# Substitutions in a minibinder against a DH domain-containing protein

The target was a DH domain-containing protein from Euteleosteomorpha.

Target sequence: MLSSERQYVAVLKGVEETYLPLLEGPDTPSSLRGKADLLFPKWASLSSFHSQNLLPAMEGALLQSLLQQDLFSKYREEFLQYSHYIRIKPELDSPLVTQAADFFKLRLPATPPLSPLSFPHCLQAPTLRLEQYCDALEELGGLNPASDSSLSVLRHVQRHGEDLRASDLIVGCPVRTPDLKLNSQLWAEAKLK

Starting minibinder: MSPSAIMFILLLLLELFDENPGGEFEEAAPVMRAAGPSDEEAREIFRMYQEIKRRRAERRARR

This is the structural model for those sequences.
Amino acid sequence: MLSSERQYVAVLKGVEETYLPLLEGPDTPSSLRGKADLLFPKWASLSSFHSQNLLPAMEGALLQSLLQQDLFSKYREEFLQYSHYIRIKPELDSPLVTQAADFFKLRLPATPPLSPLSFPHCLQAPTLRLEQYCDALEELGGLNPASDSSLSVLRHVQRHGEDLRASDLIVGCPVRTPDLKLNSQLWAEAKLK
Amino acid sequence: MSPSAIMFILLLLLELFDENPGGEFEEAAPVMRAAGPSDEEAREIFRMYQEIKRRRAERRARR
Repeated sequence: MLSSERQYVAVLKGVEETYLPLLEGPDTPSSLRGKADLLFPKWASLSSFHSQNLLPAMEGALLQSLLQQDLFSKYREEFLQYSHYIRIKPELDSPLVTQAADFFKLRLPATPPLSPLSFPHCLQAPTLRLEQYCDALEELGGLNPASDSSLSVLRHVQRHGEDLRASDLIVGCPVRTPDLKLNSQLWAEAKLK
Repeated sequence: MSPSAIMFILLLLLELFDENPGGEFEEAAPVMRAAGPSDEEAREIFRMYQEIKRRRAERRARR
């Protein structure tokens, strides 16, 4: 948990130090200009939360040996930011991500595809991190009541994000009388993710 | 020791042994010493850890 949290903070900071500054530069294509919050939703808030609150709390708990409240329940409101990340994040095959990937390839040295700092991995990192927390807490299932409470918080955050995303796809699709079938198809595709 | 403290110790132990497969309980001694459980609490935490390892082995055997 602690070592992997340090690695995750490094990914969050890495995006802020590499990809985000490039999107604010003078060479940014018009198709990407002003789109940092669509590519990397809530990134500053997630990075600040993990680096200033969650990681120091984990490190402090090791030094002081006891916590009265589990960190996932304590920081429930901060974890709810992940629901909005899930809601807004682009699909990997979307035009926005493809255009951003081409731009970053021109401005940065090649990154190995499996590297934690590769652009596709960074886009998925917050979703993968939530699942890593949930996987660890599920292994404690039935052995510890704080783990069951923490798992419930994180699964709610995931489900809420997926529900908001599915709702946006339905609302964002123009409802035309002759095209009710398309509306239903978009709703079904959003639920499958 | 609170359920939250026990949860945190278990998560640290699981991560430690995921990074060092085949590690023994004595390799957890620095974590356990820093966390400060009594001998009885440490044995209970070890039983919980062994149950998790047993569950992992059962999942592998189903494949």

All structures and binding outcomes here were predicted by computation, with no measured affinities behind them.

## 1. p.Ile9Met

Binder Ile9, in helix 1, had no lasting contact with the target. The predicted effect of methionine here was negative, and the starting design remained the current lead. The mutant could not be placed reliably on the target, so contacts did not explain the loss.

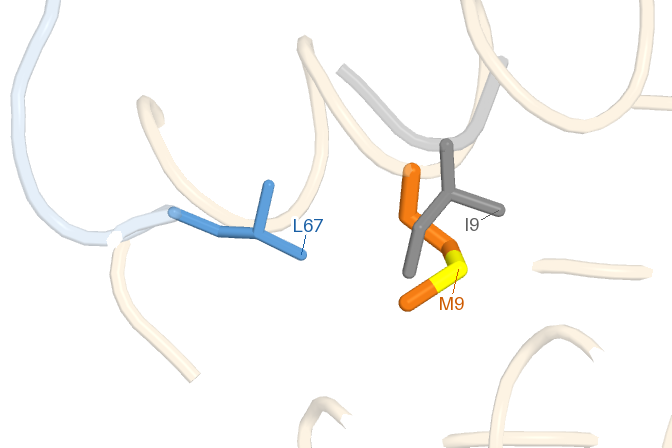
Substitution p.Ile9Met, with the old side chain in gray, the new one in orange and target Leu67 in blue. The close-ups each come from a single predicted structure, whose polar contacts are dashed; a bond that most other predictions lack is treated as absent in the text.

## 2. p.Ala35Tyr

In binder helix 2, Ala35 only grazed target Ser65. With tyrosine in its place, the mutant was predicted to bind more tightly and became the current lead. Tyr35 rested against target Leu62, suggesting that the large ring covered a nonpolar surface beyond the reach of alanine's methyl group.

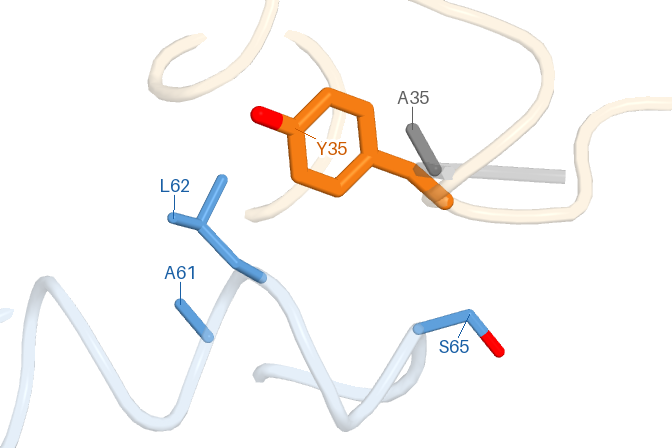
Substitution p.Ala35Tyr with target Ala61, Leu62 and Ser65.

## 3. p.Phe8Trp

Binder Phe8, in helix 1, lay against target Met58 and Ala61. Enlarging it to tryptophan was predicted to be damaging, so the current lead was kept.

Trp8 touched target Met1, Met58, Leu71 and Phe72 and hydrogen-bonded to the Gln69 backbone. Binder Leu12 gained contact with target Leu62, while binder Glu15 met target Leu2 but lost a hydrogen bond to target Ser4. Accommodating the larger ring in this sequence may have disturbed the nearby polar contacts enough to outweigh the added packing.

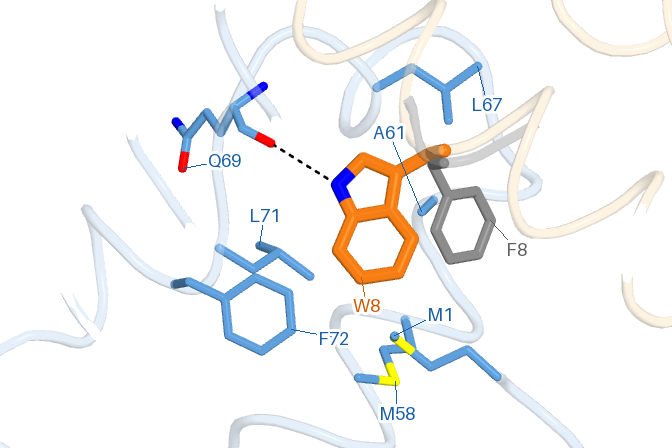
Substitution p.Phe8Trp with target Met1, Met58, Ala61, Gln69, Leu71 and Phe72.

## 4. p.Glu15Leu

Binder Glu15, in helix 1, hydrogen-bonded to the target backbone from Met1 to Ser4 and to that serine's side chain. Leucine was predicted to be tolerated, faring about the same, and the current lead stayed unchanged.

The binder shifted, setting Leu15 against target Met58, Phe72 and Tyr133, with its backbone hydrogen-bonded to target Glu5 and Arg129. Binder Met7, Phe8 and Leu11 gained contacts, whereas binder Ser2 and Pro3 lost their holds on target Leu67, Asn144 and Pro145. Hydrophobic packing in the new position probably compensated for the missing glutamate.

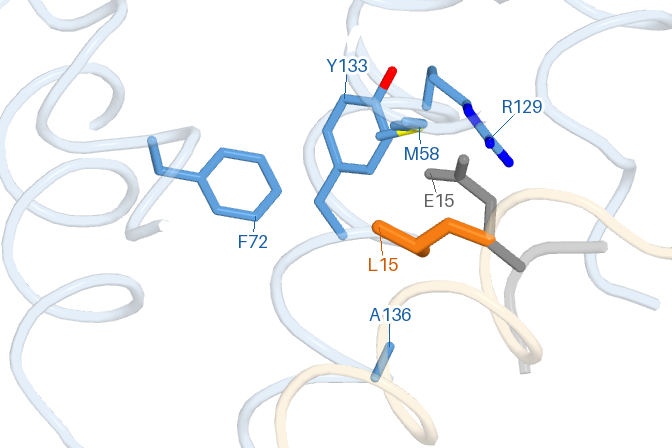
Substitution p.Glu15Leu, with the old binder overlaid on the new pose, beside target Met58, Phe72, Arg129 and Tyr133.

## 5. p.Ser4Asp + p.Arg55Glu + p.Arg56Lys

Binder Ser4, in helix 1, touched target Leu67, Gln69 and Asp70 and hydrogen-bonded to the Asp70 backbone. In binder helix 3, Arg55 bonded to the backbone of target Gly141 and leaned on Leu143, while Arg56 formed a salt bridge with target Glu139. The triple mutant was a far poorer predicted binder and was dropped.

It adopted a different pose, with Asp4 lacking a stable partner, Glu55 against target Leu169, and Lys56 pairing with target Asp163 and touching Ala166. Added negative charge near target Asp70 and Glu139 may have disfavored the original site, but no single substitution could be blamed.

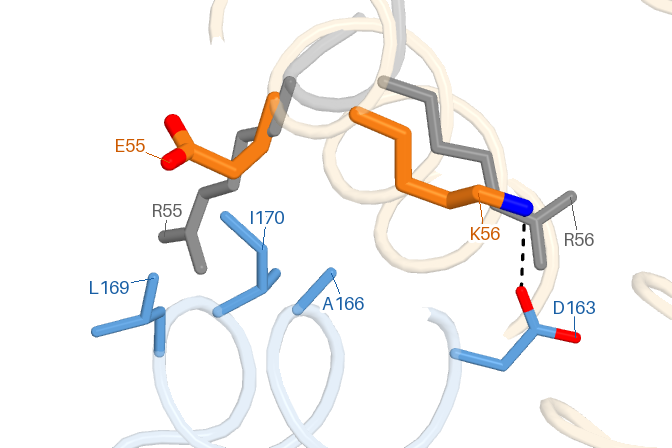
Substitutions p.Arg55Glu + p.Arg56Lys, with the old binder overlaid on the new pose, beside target Asp163, Ala166, Leu169 and Ile170.

## 6. p.Glu15Arg

This substitution reversed the charge of binder Glu15, the partner of target Met1 to Ser4. The predicted effect was strongly negative, and glutamate stayed. No dependable pose emerged. Those target residues lay at the start of a helix, where exposed backbone NH groups generally suit a carboxylate, so a positively charged hydrogen-bond donor was probably a poor match.

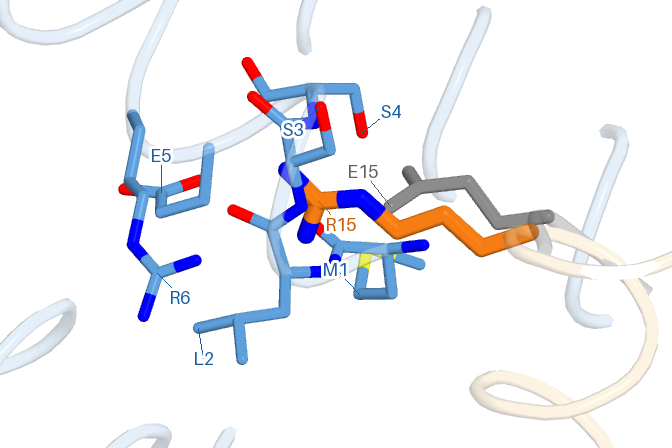
The p.Glu15Arg mutant overlaid on the earlier pose, with target Met1 through Arg6.

## 7. p.Glu15Ile

Isoleucine next replaced binder Glu15 opposite the start of the same target helix. The mutant was predicted to bind much more weakly and was set aside. Its position on the target was uncertain. Like leucine, isoleucine offered no side-chain hydrogen bonds, but its branching next to the backbone may have prevented the alternative packing that leucine found.

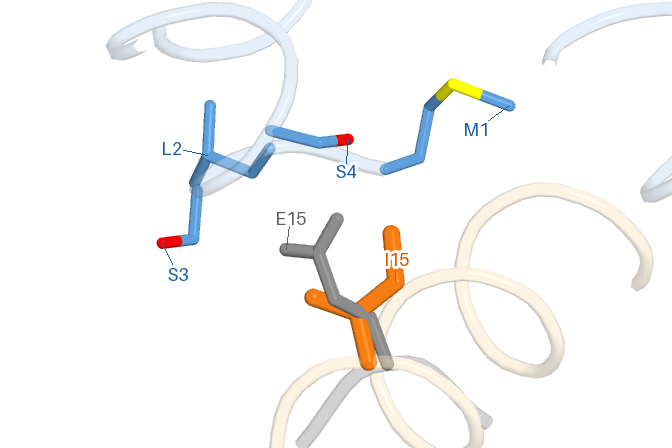
The p.Glu15Ile mutant overlaid on the earlier pose, with target Met1, Leu2, Ser3 and Ser4.

## 8. p.Tyr35Leu

Binder Tyr35 linked helix 2 to target Leu62. Exchanging it for leucine was predicted to be severely damaging, and tyrosine was retained. Leu35 still touched Leu62, so the contacts alone did not account for so large a loss. Since both alanine and leucine trailed tyrosine, the site seemed to favor a broad aromatic ring.

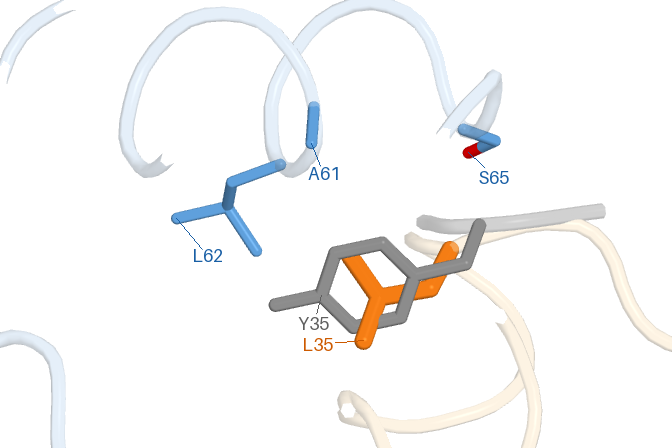
Substitution p.Tyr35Leu with target Ala61, Leu62 and Ser65.

## 9. p.Phe8Tyr + p.Leu11Pro + p.Arg55Met

In binder helix 1, Phe8 contacted target Met58 and Ala61, and Leu11 sat among target Met1, Ala136 and Leu140. In helix 3, Arg55 engaged target Gly141 and Leu143. Together the substitutions gave a much poorer predicted binder, and none was kept.

The model settled on no reliable arrangement. Proline could have distorted helix 1, tyrosine brought a hydroxyl to a nonpolar patch, and methionine lacked arginine's hydrogen-bond donors. Their individual effects could not be separated.

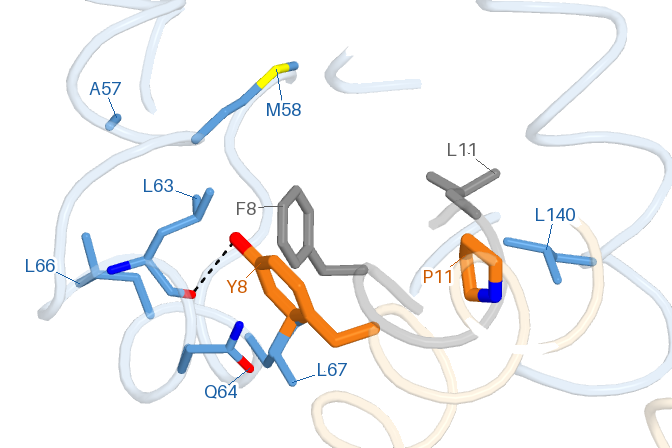
Substitutions p.Phe8Tyr + p.Leu11Pro with target Met58, Leu63, Leu66, Leu67 and Leu140.

## 10. p.Glu15Ala

Alanine removed the carboxylate through which binder Glu15 held target Met1 to Ser4. Binding was predicted to be far weaker, leaving the current lead in place. The complex was too uncertain to assign contacts. Alanine presumably supplied neither glutamate's hydrogen bonds nor enough surface to compensate as leucine had.

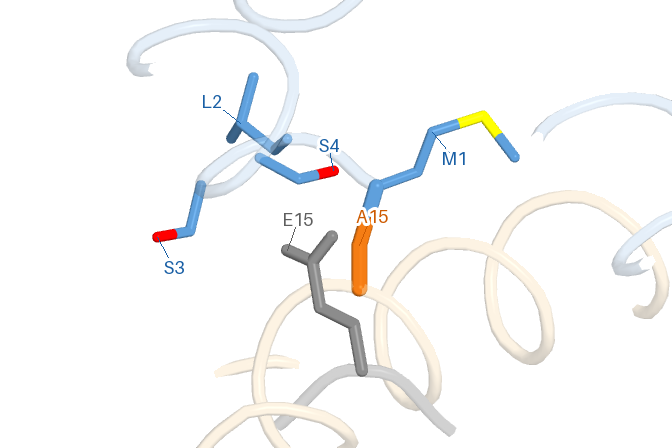
Substitution p.Glu15Ala with target Met1, Leu2, Ser3 and Ser4.

## 11. p.Phe8Tyr + p.Glu15Arg + p.Glu51Lys

Binder Phe8 faced target Met58 and Ala61, binder Glu15 engaged the target's opening residues, and binder Glu51, in helix 3, touched target Leu143. The combined predicted effect was strongly negative, and the mutant was discarded. It yielded no trustworthy pose. Because p.Glu15Arg had been very damaging alone, it could have sufficed here, leaving the other substitutions unresolved.

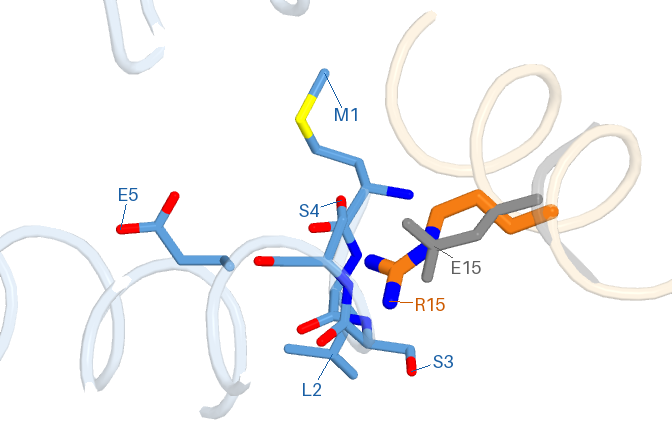
Substitution p.Glu15Arg, with this mutant overlaid on the earlier pose, beside target Met1 through Glu5.

## 12. p.Leu12Glu

Binder Leu12, in helix 1, made only glancing contact with target Leu2 and Leu62. Glutamate here was predicted to be advantageous, and this mutant, still carrying Tyr35, became the current lead.

Glu12 lay against target Met1 and Leu2 and hydrogen-bonded to their backbone, while binder Phe8 gained contact with target Met1. One helical turn from Glu15, the new carboxylate probably helped cap the target helix by accepting hydrogen bonds that leucine could not.

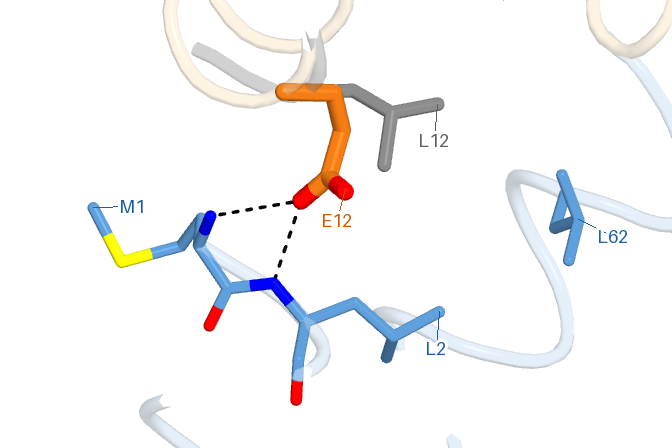
Substitution p.Leu12Glu with target Met1, Leu2 and Leu62.

## 13. p.Pro3Asp + p.Phe8Trp + p.Leu13Val

These substitutions all fell in binder helix 1. Pro3 touched target Pro145 and bonded through its backbone to Asn144, Phe8 now contacted target Met1, Met58 and Leu67, and Leu13 had no consistent target partner. The mutant was a better predicted binder and became the current lead.

Asp3 preserved proline's contacts, Val13 still lacked a partner, and Trp8 nestled among target Met1, Met58, Leu71 and Phe72. Binder Ser4 and Met7 no longer leaned on target Asp70. Unlike in mutant 3, binder Glu15 kept its hydrogen bond to target Ser4. Glu12 or the accompanying substitutions may have helped accommodate tryptophan, but the gain could also have come from Asp3 or Val13.

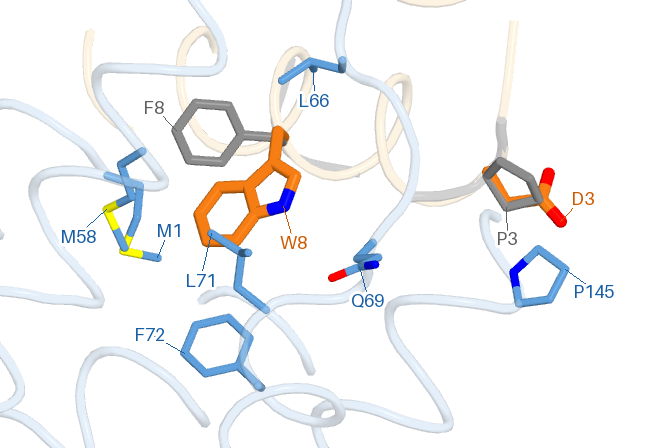
Substitutions p.Pro3Asp + p.Phe8Trp with target Met1, Met58, Leu71, Phe72 and Pro145.

## 14. p.Leu11Thr

Binder Leu11 occupied the nonpolar patch formed by target Met1, Ala136 and Leu140. The threonine mutant was predicted to bind more weakly and was not carried forward. Thr11 still reached Met1 and Leu140 but lost Ala136, suggesting that a shorter, more polar side chain filled the patch less well.

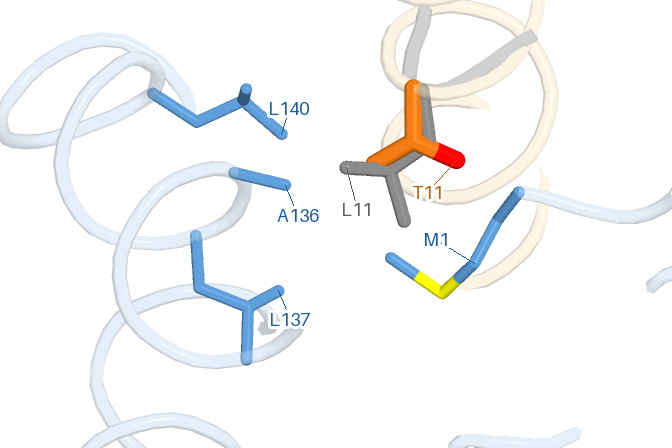
Substitution p.Leu11Thr with target Met1, Ala136, Leu137 and Leu140.

## 15. p.Glu15His

In the current lead, Glu15 hydrogen-bonded to the backbone of target Met1, Ser3 and Ser4 and to the Ser4 side chain. Histidine was predicted to be highly damaging, and glutamate remained. His15 merely touched target Ser3. Its largely neutral ring apparently could not stand in for the carboxylate, even with Glu12 nearby.

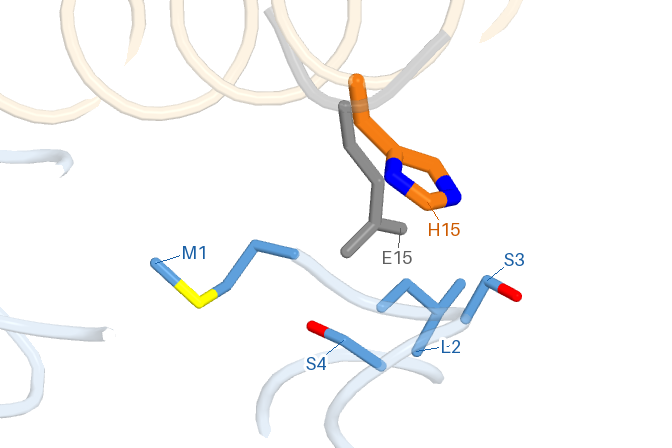
Substitution p.Glu15His with target Met1, Leu2, Ser3 and Ser4.

## What the predictions favored

The best design was mutant 13, carrying p.Pro3Asp + p.Phe8Trp + p.Leu12Glu + p.Leu13Val + p.Ala35Tyr. It was a far better predicted binder than the starting design, with a confidently modelled interface.

Final sequence: MSDSAIMWILLEVLELFDENPGGEFEEAAPVMRAYGPSDEEAREIFRMYQEIKRRRAERRARR

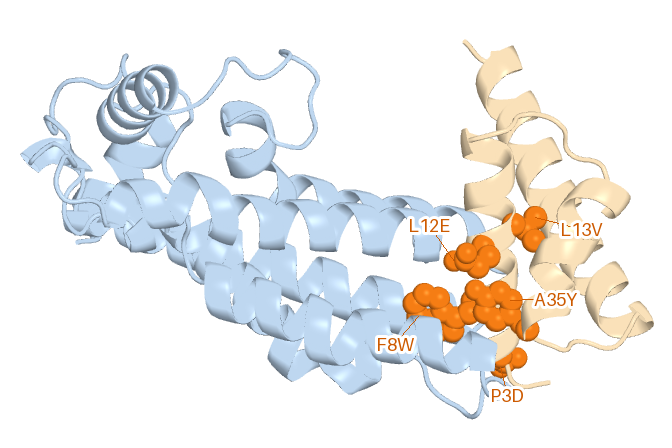
The final complex, with the target in pale blue, the binder in pale orange and side chains that differ from the start as orange spheres.

The predictions favored a nonpolar face on binder helix 1. Met7, Leu10 and Leu11 gathered around target Leu140, while an aromatic residue at position 8 covered target Met58. Tryptophan there appeared in an improved design only alongside other changes. Further along, glutamates at positions 12 and 15 were preferred opposite the backbone of target Met1 to Ser4.

On helix 2, the predictions favored tyrosine at position 35 against target Ala61 and Leu62. On helix 3, the modelled interface used Arg55 at target Gly141 and Leu143, and Arg56 and Arg59 at target Glu139, although none was tested alone.

The clearest predicted liability was replacing Glu15, where only leucine was tolerated, and then with a shifted pose. The predictions also argued against smaller, nonaromatic residues at 35, a short polar residue at 11 and methionine at 9. Proline within helix 1 and acids at binder positions 4 and 55 looked unfavorable too, though that evidence came only from combined substitutions.